# Mutating an antibody Fv against a Mannheimia LprI-like protein

The target is a Mannheimia protein containing a lysozyme inhibitor LprI-like N-terminal domain. The site is helical and rich in charged residues.

Target sequence: MKKYALLIMLPAMATAEVNYSSTFIKCRSNESNNVDLANCISEETNRQEKRLNKVYNQYLKTLSPNHSKAFKEAQRAWIKYKDLSVKAAAMEYEGGSLAGISSSYKYMDMTIEKADEIEKLLKEANSR

Starting Fv: VH: EVQLLESGGGLVQPGGSLRLSCAASGFTSDLRSMNWVRQAPGKGLEWVSSIRVIIGFTYYADSVKGRFTISRDNSKNTLYLQMNSLRAEDTAVYYCAGGETSTYFHVWGQGTTVTVSS VL: DIQMTQSPSSLSASVGDRVTITCRSSQRIDDNLNWYQQKPGKAPKLLIFVADTLQSGVPSRFRGSGSETDFTLTISGLQPEDSATYYCQQYESLPLTFGGGTKVEIK

Modelled complex:
Amino acid sequence: MKKYALLIMLPAMATAEVNYSSTFIKCRSNESNNVDLANCISEETNRQEKRLNKVYNQYLKTLSPNHSKAFKEAQRAWIKYKDLSVKAAAMEYEGGSLAGISSSYKYMDMTIEKADEIEKLLKEANSR
Amino acid sequence: EVQLLESGGGLVQPGGSLRLSCAASGFTSDLRSMNWVRQAPGKGLEWVSSIRVIIGFTYYADSVKGRFTISRDNSKNTLYLQMNSLRAEDTAVYYCAGGETSTYFHVWGQGTTVTVSS
Amino acid sequence: DIQMTQSPSSLSASVGDRVTITCRSSQRIDDNLNWYQQKPGKAPKLLIFVADTLQSGVPSRFRGSGSETDFTLTISGLQPEDSATYYCQQYESLPLTFGGGTKVEIK
């Protein structure tokens, strides 16, 4: 049984699988408490934000000025959506210790998913 | 735009304490990280500490771990640096810096000076 | 910790010159490198991020290049207002670390 599954109160329905780094998977498998798991999440968030920023700026360079402007506007809207989603995830646990883990996990997951999305767009742009 | 303004610097004896503040104004919803960066007289830049705004993760340089505490008051858009057990080598201009990501700092305050001297 | 070694520590050049500043990291950092400009008595100003991407409002005479361990800031057509100290900074891993700086002076 995975420790992560015991610490996160997810709905009965499975969520989409997130492509975590191998470093995060190893870190998570070795941790047994919320403080140590929070450190794994913090480090993965840092790694994935670097990736997100890299692929985002590289993708912008492939776009016309008008398309780049529209994509930036969409990204700003997504950032606001992410912030609200993270706050909502914390509220599912009424401010307990699981609220911090749940919100930081959500923040990390959304960062990874956006980086994956943009990386796919970048690869498609480069194959043209 | 976002603007950052530091305060709370001054002269303090070794072993003393000081609390720095950094007030954020303007479109502060654009700040995703806030940081303290210091510069000793005649020297280069040194990262001190960071906080992620939304999820509250904090990070410290080894030289300040256990002595300095970064925190943020969300209701006031104010960053703090509590500095305890100050040493002569902590003497520097302290800058508040940040931006929309944790990877680069596009907004900087003008700095506040801390002098640790007998 | 990742050490960032800048060279030269200082240089003097004439208006119109091409100036090259190098930054070497002690470990591979992909392209996770920023360049800052700092004028005397002022806070640093971001010039370049992700090794080669120019910050909005920065003149096109500034160019960043390199990856992994060797990075370069080039100023093509040096101007009087470019007199400053330039710092590279890595964000591959914590602690965030800066180079020692390169002071650029106008002859």

Residues marked HC or LC belong to the binder's heavy or light chain, and unmarked ones to the target. Numbering runs sequentially along each chain. Nothing here is measured: the structures are modelled, and every effect on binding is a computed judgement of the interface.

At the outset, the heavy chain covers I41 to N53 and reaches across to I79, D83, V86, S104 and Y107. The light chain faces K50, K54, N57 and K61. Each step mutates the working design, meaning the best one so far.

## 1. HC S102->D / LC D30->G

If HC S102->D / LC D30->G is tested, it should come out far behind the starting design. HC S102, in CDR-H3, hydrogen-bonds to E49, whereas aspartate sets one negative charge against another. In CDR-L1, glycine gives up the salt bridge from LC D30 to K54. Either change could be costly.

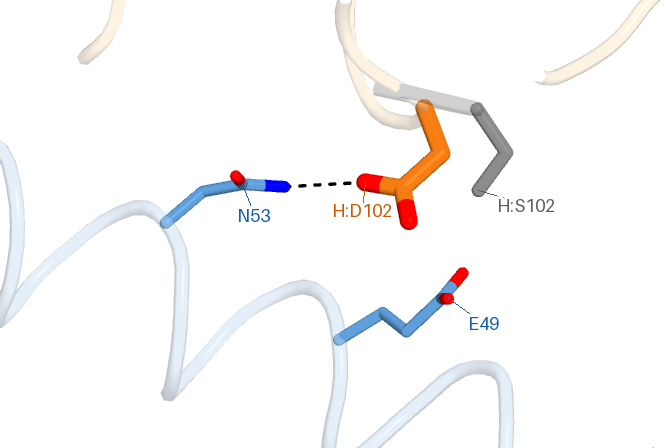
HC S102->D near E49 and N53, with the old side chain gray, the new one orange and target residues blue. In every panel, a dashed line is a polar contact in that particular model; only those that persist from model to model count as bonds in the text.

## 2. HC I55->V

Should HC I55->V be adopted, the target is predicted to be held more weakly. Valine keeps this CDR-H2 position against Y107, but neighbouring HC I54 loses that ring, and the HC Y59 hydrogen bond moves to the backbone of S42. The shorter side chain may let the loop settle less favorably.

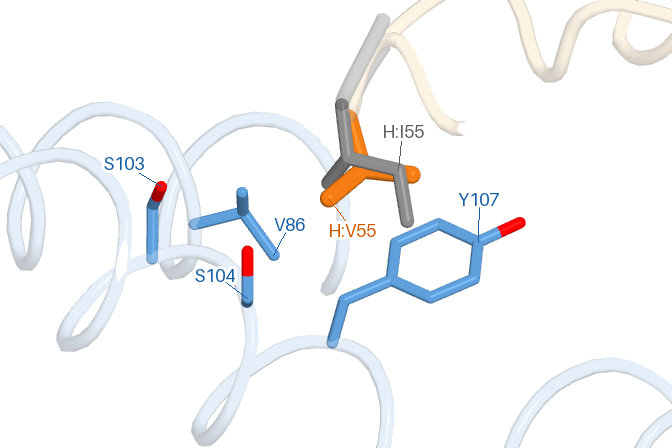
HC I55->V with V86, S103, S104 and Y107.

## 3. LC Y91->V

Should the binder carry LC Y91->V, its predicted affinity falls. The CDR-L3 tyrosine lies against K50, which valine hardly reaches. The salt bridges from LC E92 to K50 and LC D31 to K54 also go, suggesting that the ring helps organize this lysine patch in the starting design.

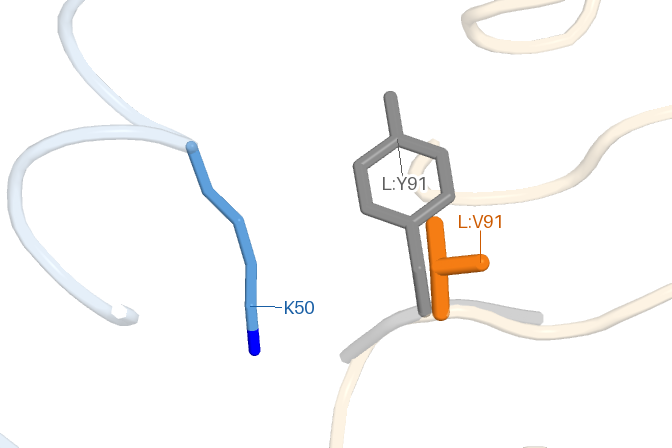
LC Y91->V beside K50.

## 4. HC I55->K

If HC I55->K is tested, it should finish well behind the working design. The model cannot place this variant reliably. A charged side chain is probably a poor substitute for isoleucine's nonpolar contact with Y107.

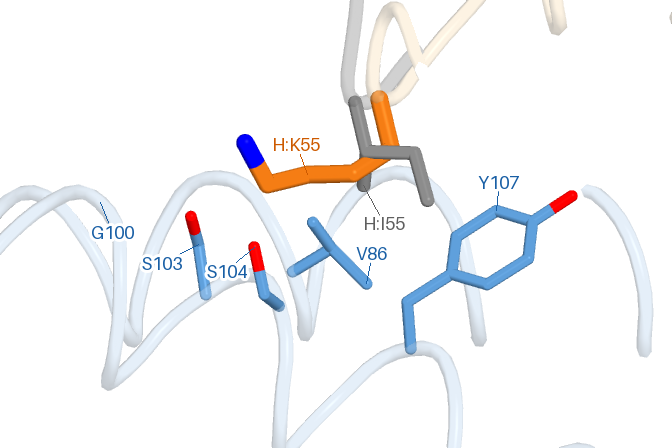
HC I55->K with V86, S103, S104 and Y107.

## 5. HC S102->R / LC S93->G

Should HC S102->R / LC S93->G be adopted, the expected hold on the target is much weaker. No dependable pose emerges. Arginine complements E49 in charge but may be too large for the serine's place. LC S93 only grazes K50, though glycine could loosen CDR-L3.

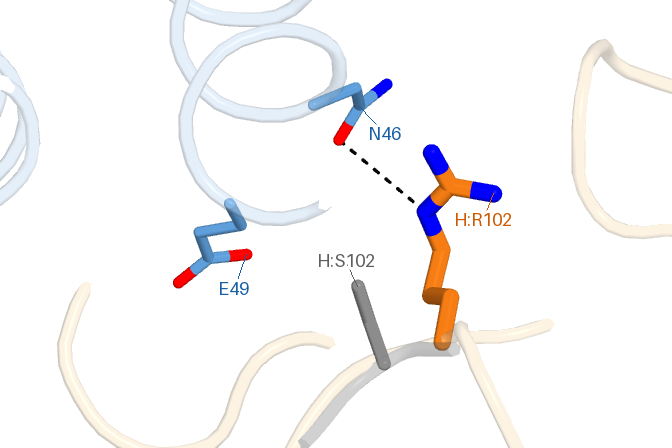
HC S102->R near N46 and E49.

## 6. HC R52->H / HC T101->S / LC N32->D / LC T53->I

With HC R52->H / HC T101->S / LC N32->D / LC T53->I, predicted affinity drops sharply. In CDR-H2, HC R52 hydrogen-bonds to N46 and pairs with E49. Histidine hydrogen-bonds to E49 and touches Y107, but loses the salt bridge and the N46 bond. HC S101 stays against N53.

LC D32 gains salt bridges to K50 and K54. LC I53 trades a hydrogen bond to K61 for packing on N57 and K61, while LC D52 loses its pairing with K61. The missing arginine is a plausible cause, but it is not isolated.

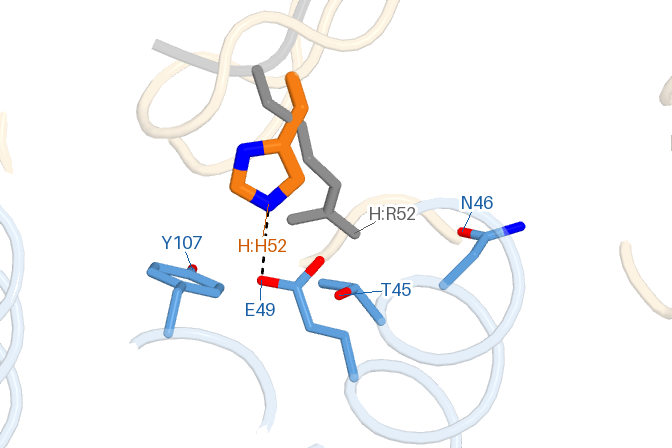
HC R52->H among T45, N46, E49 and Y107.

## 7. HC I54->N

If HC I54->N is tested, it should trail the working design. Isoleucine rests on D83, V86 and Y107, while asparagine contacts only D83, adding a hydrogen bond there. That bond apparently does not repay the lost hydrophobic packing.

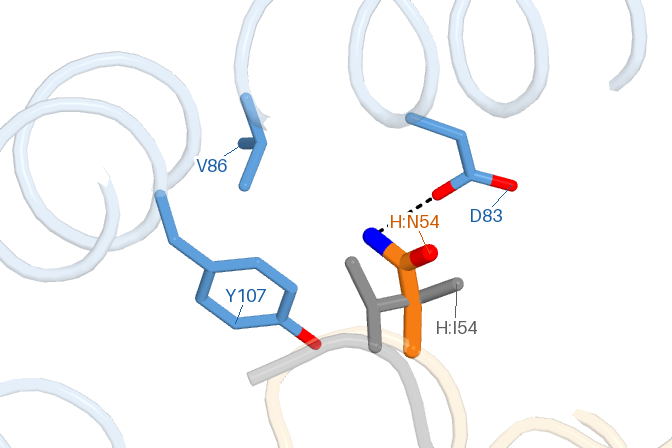
HC I54->N with D83, V86 and Y107.

## 8. HC F57->L / LC L94->F

Should HC F57->L / LC L94->F be adopted, the target is expected to be held far more weakly. The pose is uncertain. Leucine may not replace the broad face that HC F57, in CDR-H2, lays on I41, S42 and S104. The new ring in CDR-L3, where LC L94 just brushes N46, could also interfere.

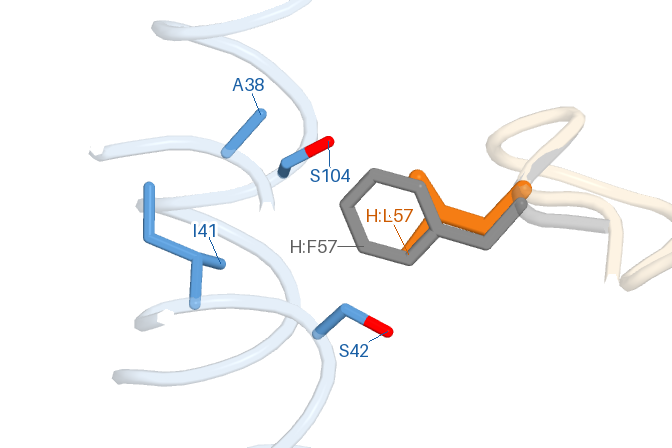
HC F57->L near I41, S42 and S104.

## 9. HC Y59->T / HC T101->Y

Should the binder carry HC Y59->T / HC T101->Y, its computed affinity falls steeply. Again the placement is unreliable. Threonine is probably too short to reproduce the hydrogen bonds from HC Y59 to S42 and N46, and tyrosine may crowd the spot where HC T101 meets N53.

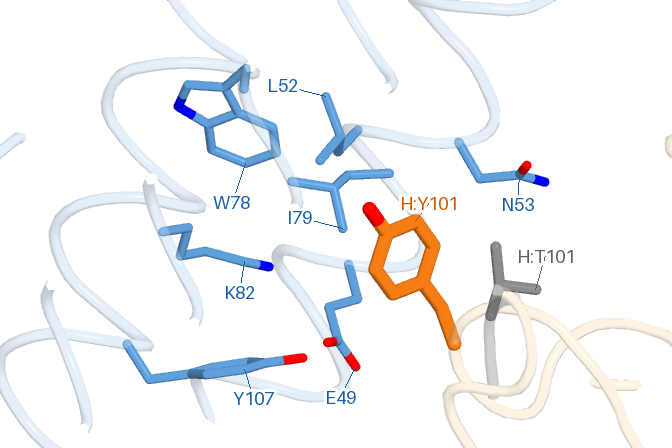
HC T101->Y with E49, N53, W78 and K82.

## 10. HC Y104->H

If HC Y104->H is tested, it should come out ahead of the working design. This CDR-H3 tyrosine has no lasting target contact. Histidine skims N53, and HC T103 now packs there too. The smaller ring may help the loop settle, although such modest contact changes explain little. The mutation is carried forward.

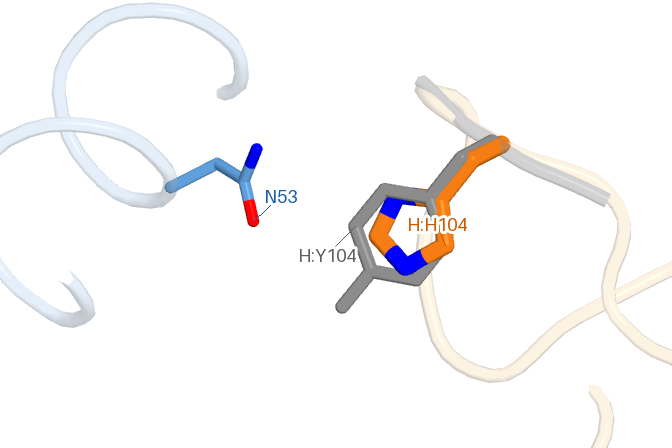
HC Y104->H beside N53.

## 11. HC I55->V

Should HC I55->V be adopted in this new background, the predicted hold is much weaker. As in step 2, valine stays on Y107, HC I54 loses it, and HC Y59 switches to the S42 backbone. The contacts do not explain the larger penalty, but both backgrounds favor isoleucine.

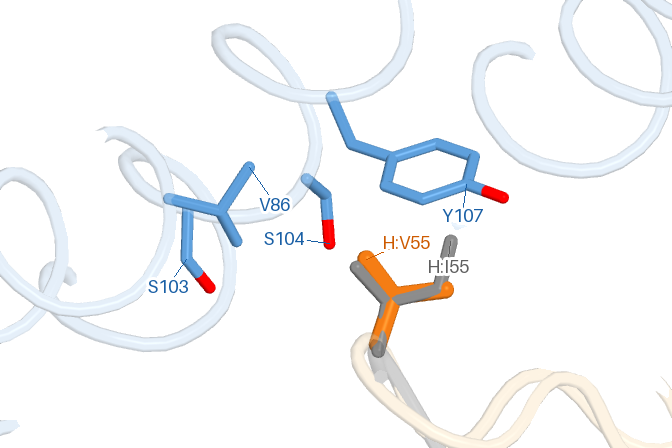
HC I55->V with V86, S103, S104 and Y107.

## 12. HC T101->S / HC T103->A / HC H106->D / LC L96->E

Should the binder carry HC T101->S / HC T103->A / HC H106->D / LC L96->E, its affinity is predicted to rise. HC T101 has no steady contact in the working design, whereas serine hydrogen-bonds to N53. HC A103 gives up threonine's bond to N53 but still packs on it and on K50. HC position 106 has no stable contact before or after.

In CDR-L3, LC E96 forms a salt bridge to K50 that leucine cannot offer. These gains seem to outweigh HC I54 slipping off V86 and Y107, and HC R52 sitting near the like-charged K50. No single mutation can take the credit, and all four are kept.

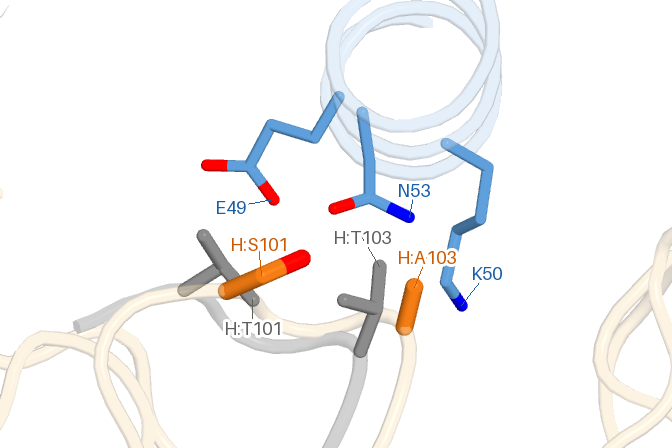
HC T103->A / HC T101->S with E49, K50 and N53.

## 13. HC R32->Y / HC S101->L

If HC R32->Y / HC S101->L is tested, it should land far behind the working design. There is no trustworthy pose. HC R32, in CDR-H1, packs on I79 and pairs with D83, despite lying near K82. Tyrosine cannot form that salt bridge, nor can leucine make the serine's hydrogen bond to N53.

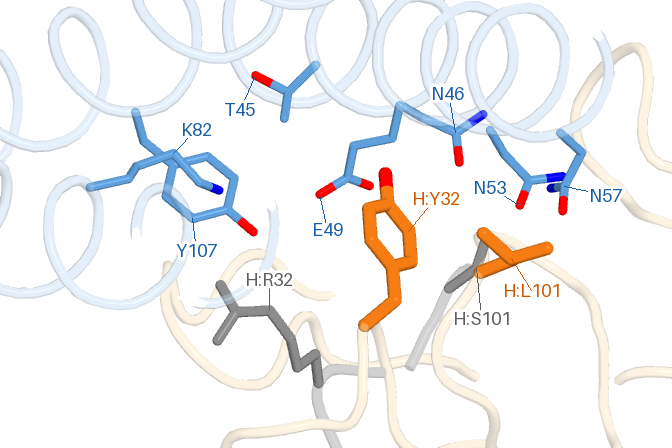
HC R32->Y / HC S101->L laid onto the earlier design's pose, with E49, N53, K82 and Y107.

## 14. HC R32->I / HC F57->W / HC S102->E / LC F49->Y

Should HC R32->I / HC F57->W / HC S102->E / LC F49->Y be adopted, the modelled hold on the target weakens greatly. The Fv shifts position. HC I32 touches I79 and K80 without pairing with D83, and HC W57 lies on V86 and Y107, away from the I41 patch.

HC E102 puts a like charge beside E49, while framework LC Y49 leaves N57 to hydrogen-bond with K72. HC R52 abandons N46 and E49 for D83. The new contacts evidently do not replace the old, and the cause of the shift is unresolved.

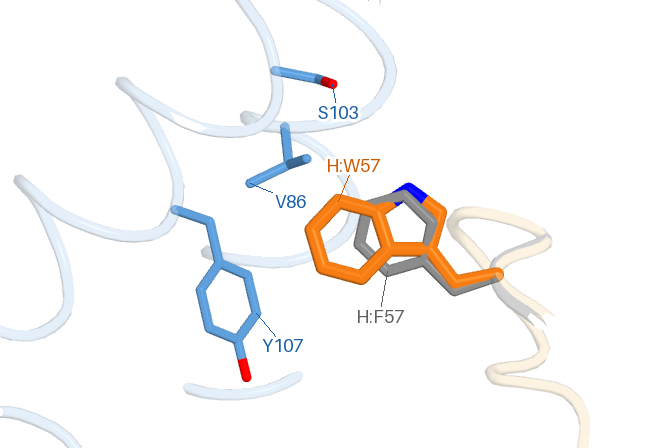
HC F57->W with V86, S103 and Y107, the old binder laid onto the new pose.

## 15. LC T53->I / LC Y91->V

With LC T53->I / LC Y91->V, the binder's predicted affinity goes up. In CDR-L2, isoleucine exchanges the hydrogen bond to K61 for packing on N57 and K61, plausibly using the lysine's aliphatic stem. LC V91 now packs on K50 and hydrogen-bonds to it through the backbone.

Valine alone was unfavorable in step 3, and isoleucine belonged to the unfavorable set in step 6. Context probably matters, perhaps because LC E96 now secures K50. Both mutations join the working design.

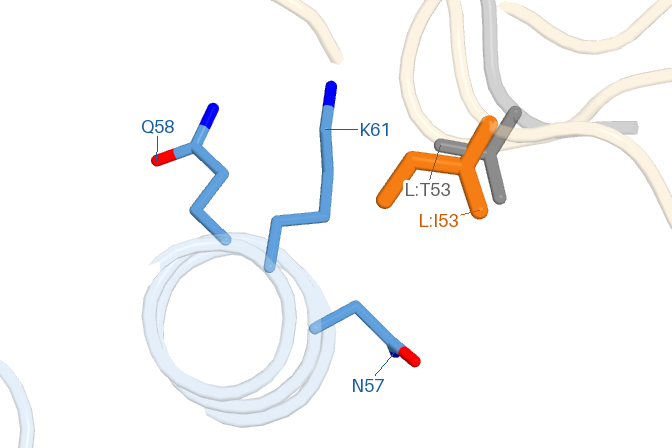
LC T53->I with N57, Q58 and K61.

## 16. HC S102->K / LC F49->L

If HC S102->K / LC F49->L is tested, it should come out well behind the working design. The model finds no convincing placement. Lysine may be too long for the serine's position by E49, and leucine removes the ring resting on N57.

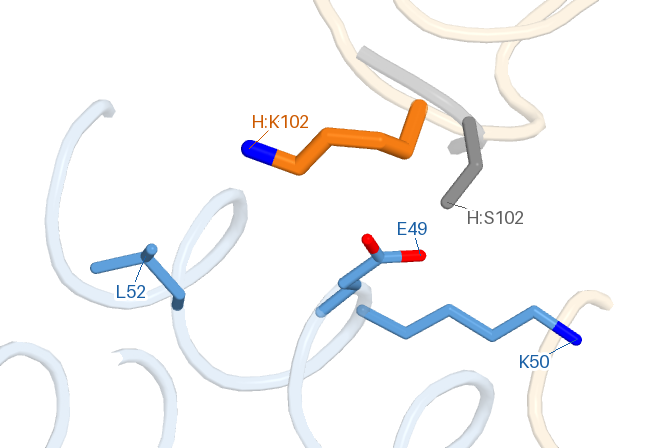
HC S102->K near E49, K50 and L52.

## 17. HC I55->W / HC F57->L / HC A103->E / LC D31->N

Should HC I55->W / HC F57->L / HC A103->E / LC D31->N be adopted, the target is predicted to be held much more weakly. Without a reliable pose, the reasons are tentative. Tryptophan may crowd S103, S104 and Y107, and leucine may underfill the I41 patch. Glutamate adds bulk and charge against K50 and N53, while asparagine could alter the hydrogen bond from LC D31 to Q58.

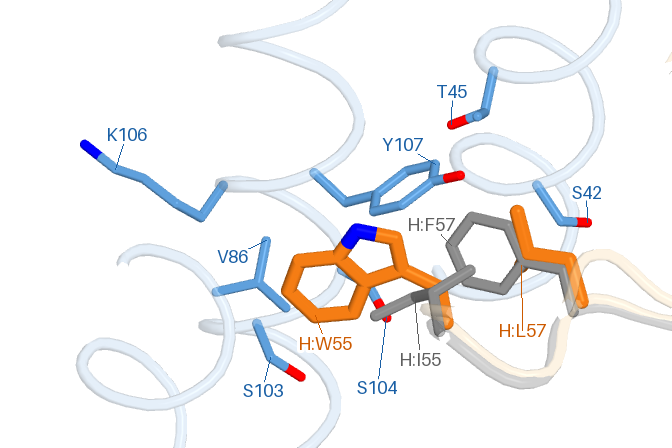
HC I55->W / HC F57->L laid onto the earlier design's pose, with S42, T45, S104 and Y107.

## The resulting design

The best design is that of step 15, with a confidently modelled interface and predicted binding far better than at the start. It carries HC T101->S / HC T103->A / HC Y104->H / HC H106->D / LC T53->I / LC Y91->V / LC L96->E.

Final Fv: VH: EVQLLESGGGLVQPGGSLRLSCAASGFTSDLRSMNWVRQAPGKGLEWVSSIRVIIGFTYYADSVKGRFTISRDNSKNTLYLQMNSLRAEDTAVYYCAGGESSAHFDVWGQGTTVTVSS VL: DIQMTQSPSSLSASVGDRVTITCRSSQRIDDNLNWYQQKPGKAPKLLIFVADILQSGVPSRFRGSGSETDFTLTISGLQPEDSATYYCQQVESLPETFGGGTKVEIK

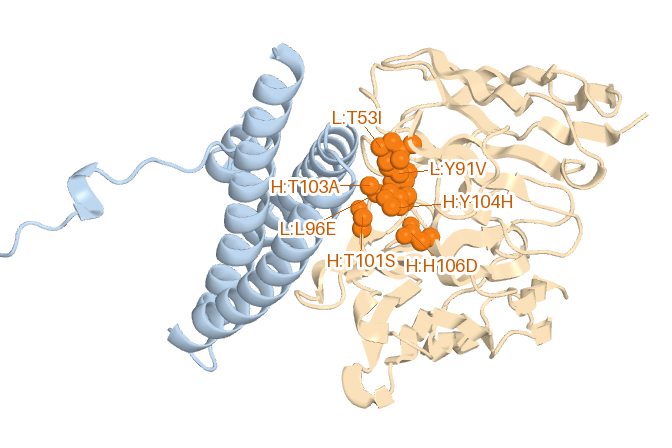
The final complex, with the target pale blue, the binder pale orange and side chains that differ from the start as orange spheres.

## What this target wants

The clearest predicted preference is for isoleucine at HC 54 and 55, beside D83 and Y107. Asparagine at the former and valine or lysine at the latter each do worse alone. Evidence from combined mutations also favors keeping HC F57 on the I41 patch, HC Y59 at S42 and N46, and arginines at HC 32 and 52 for D83 and E49.

Around E49 and N53, the predictions favor compact CDR-H3 residues: hydrogen-bonding serines at HC 101 and 102, alanine at HC 103, and histidine at HC 104, which ends up bonded to N53. They discourage bulk at HC 101 and charge of either sign at HC 102, although those changes never came alone.

On the light chain, the favored design meets K50, K54 and K61 with acidic LC E96, LC D30 and LC D52. Nonpolar LC F49, LC V50 and LC I53 pack alongside, as does LC V91, which is favored only in its later context. Above all, the predictions argue against adding a salt bridge or hydrogen bond at the expense of the surrounding fit.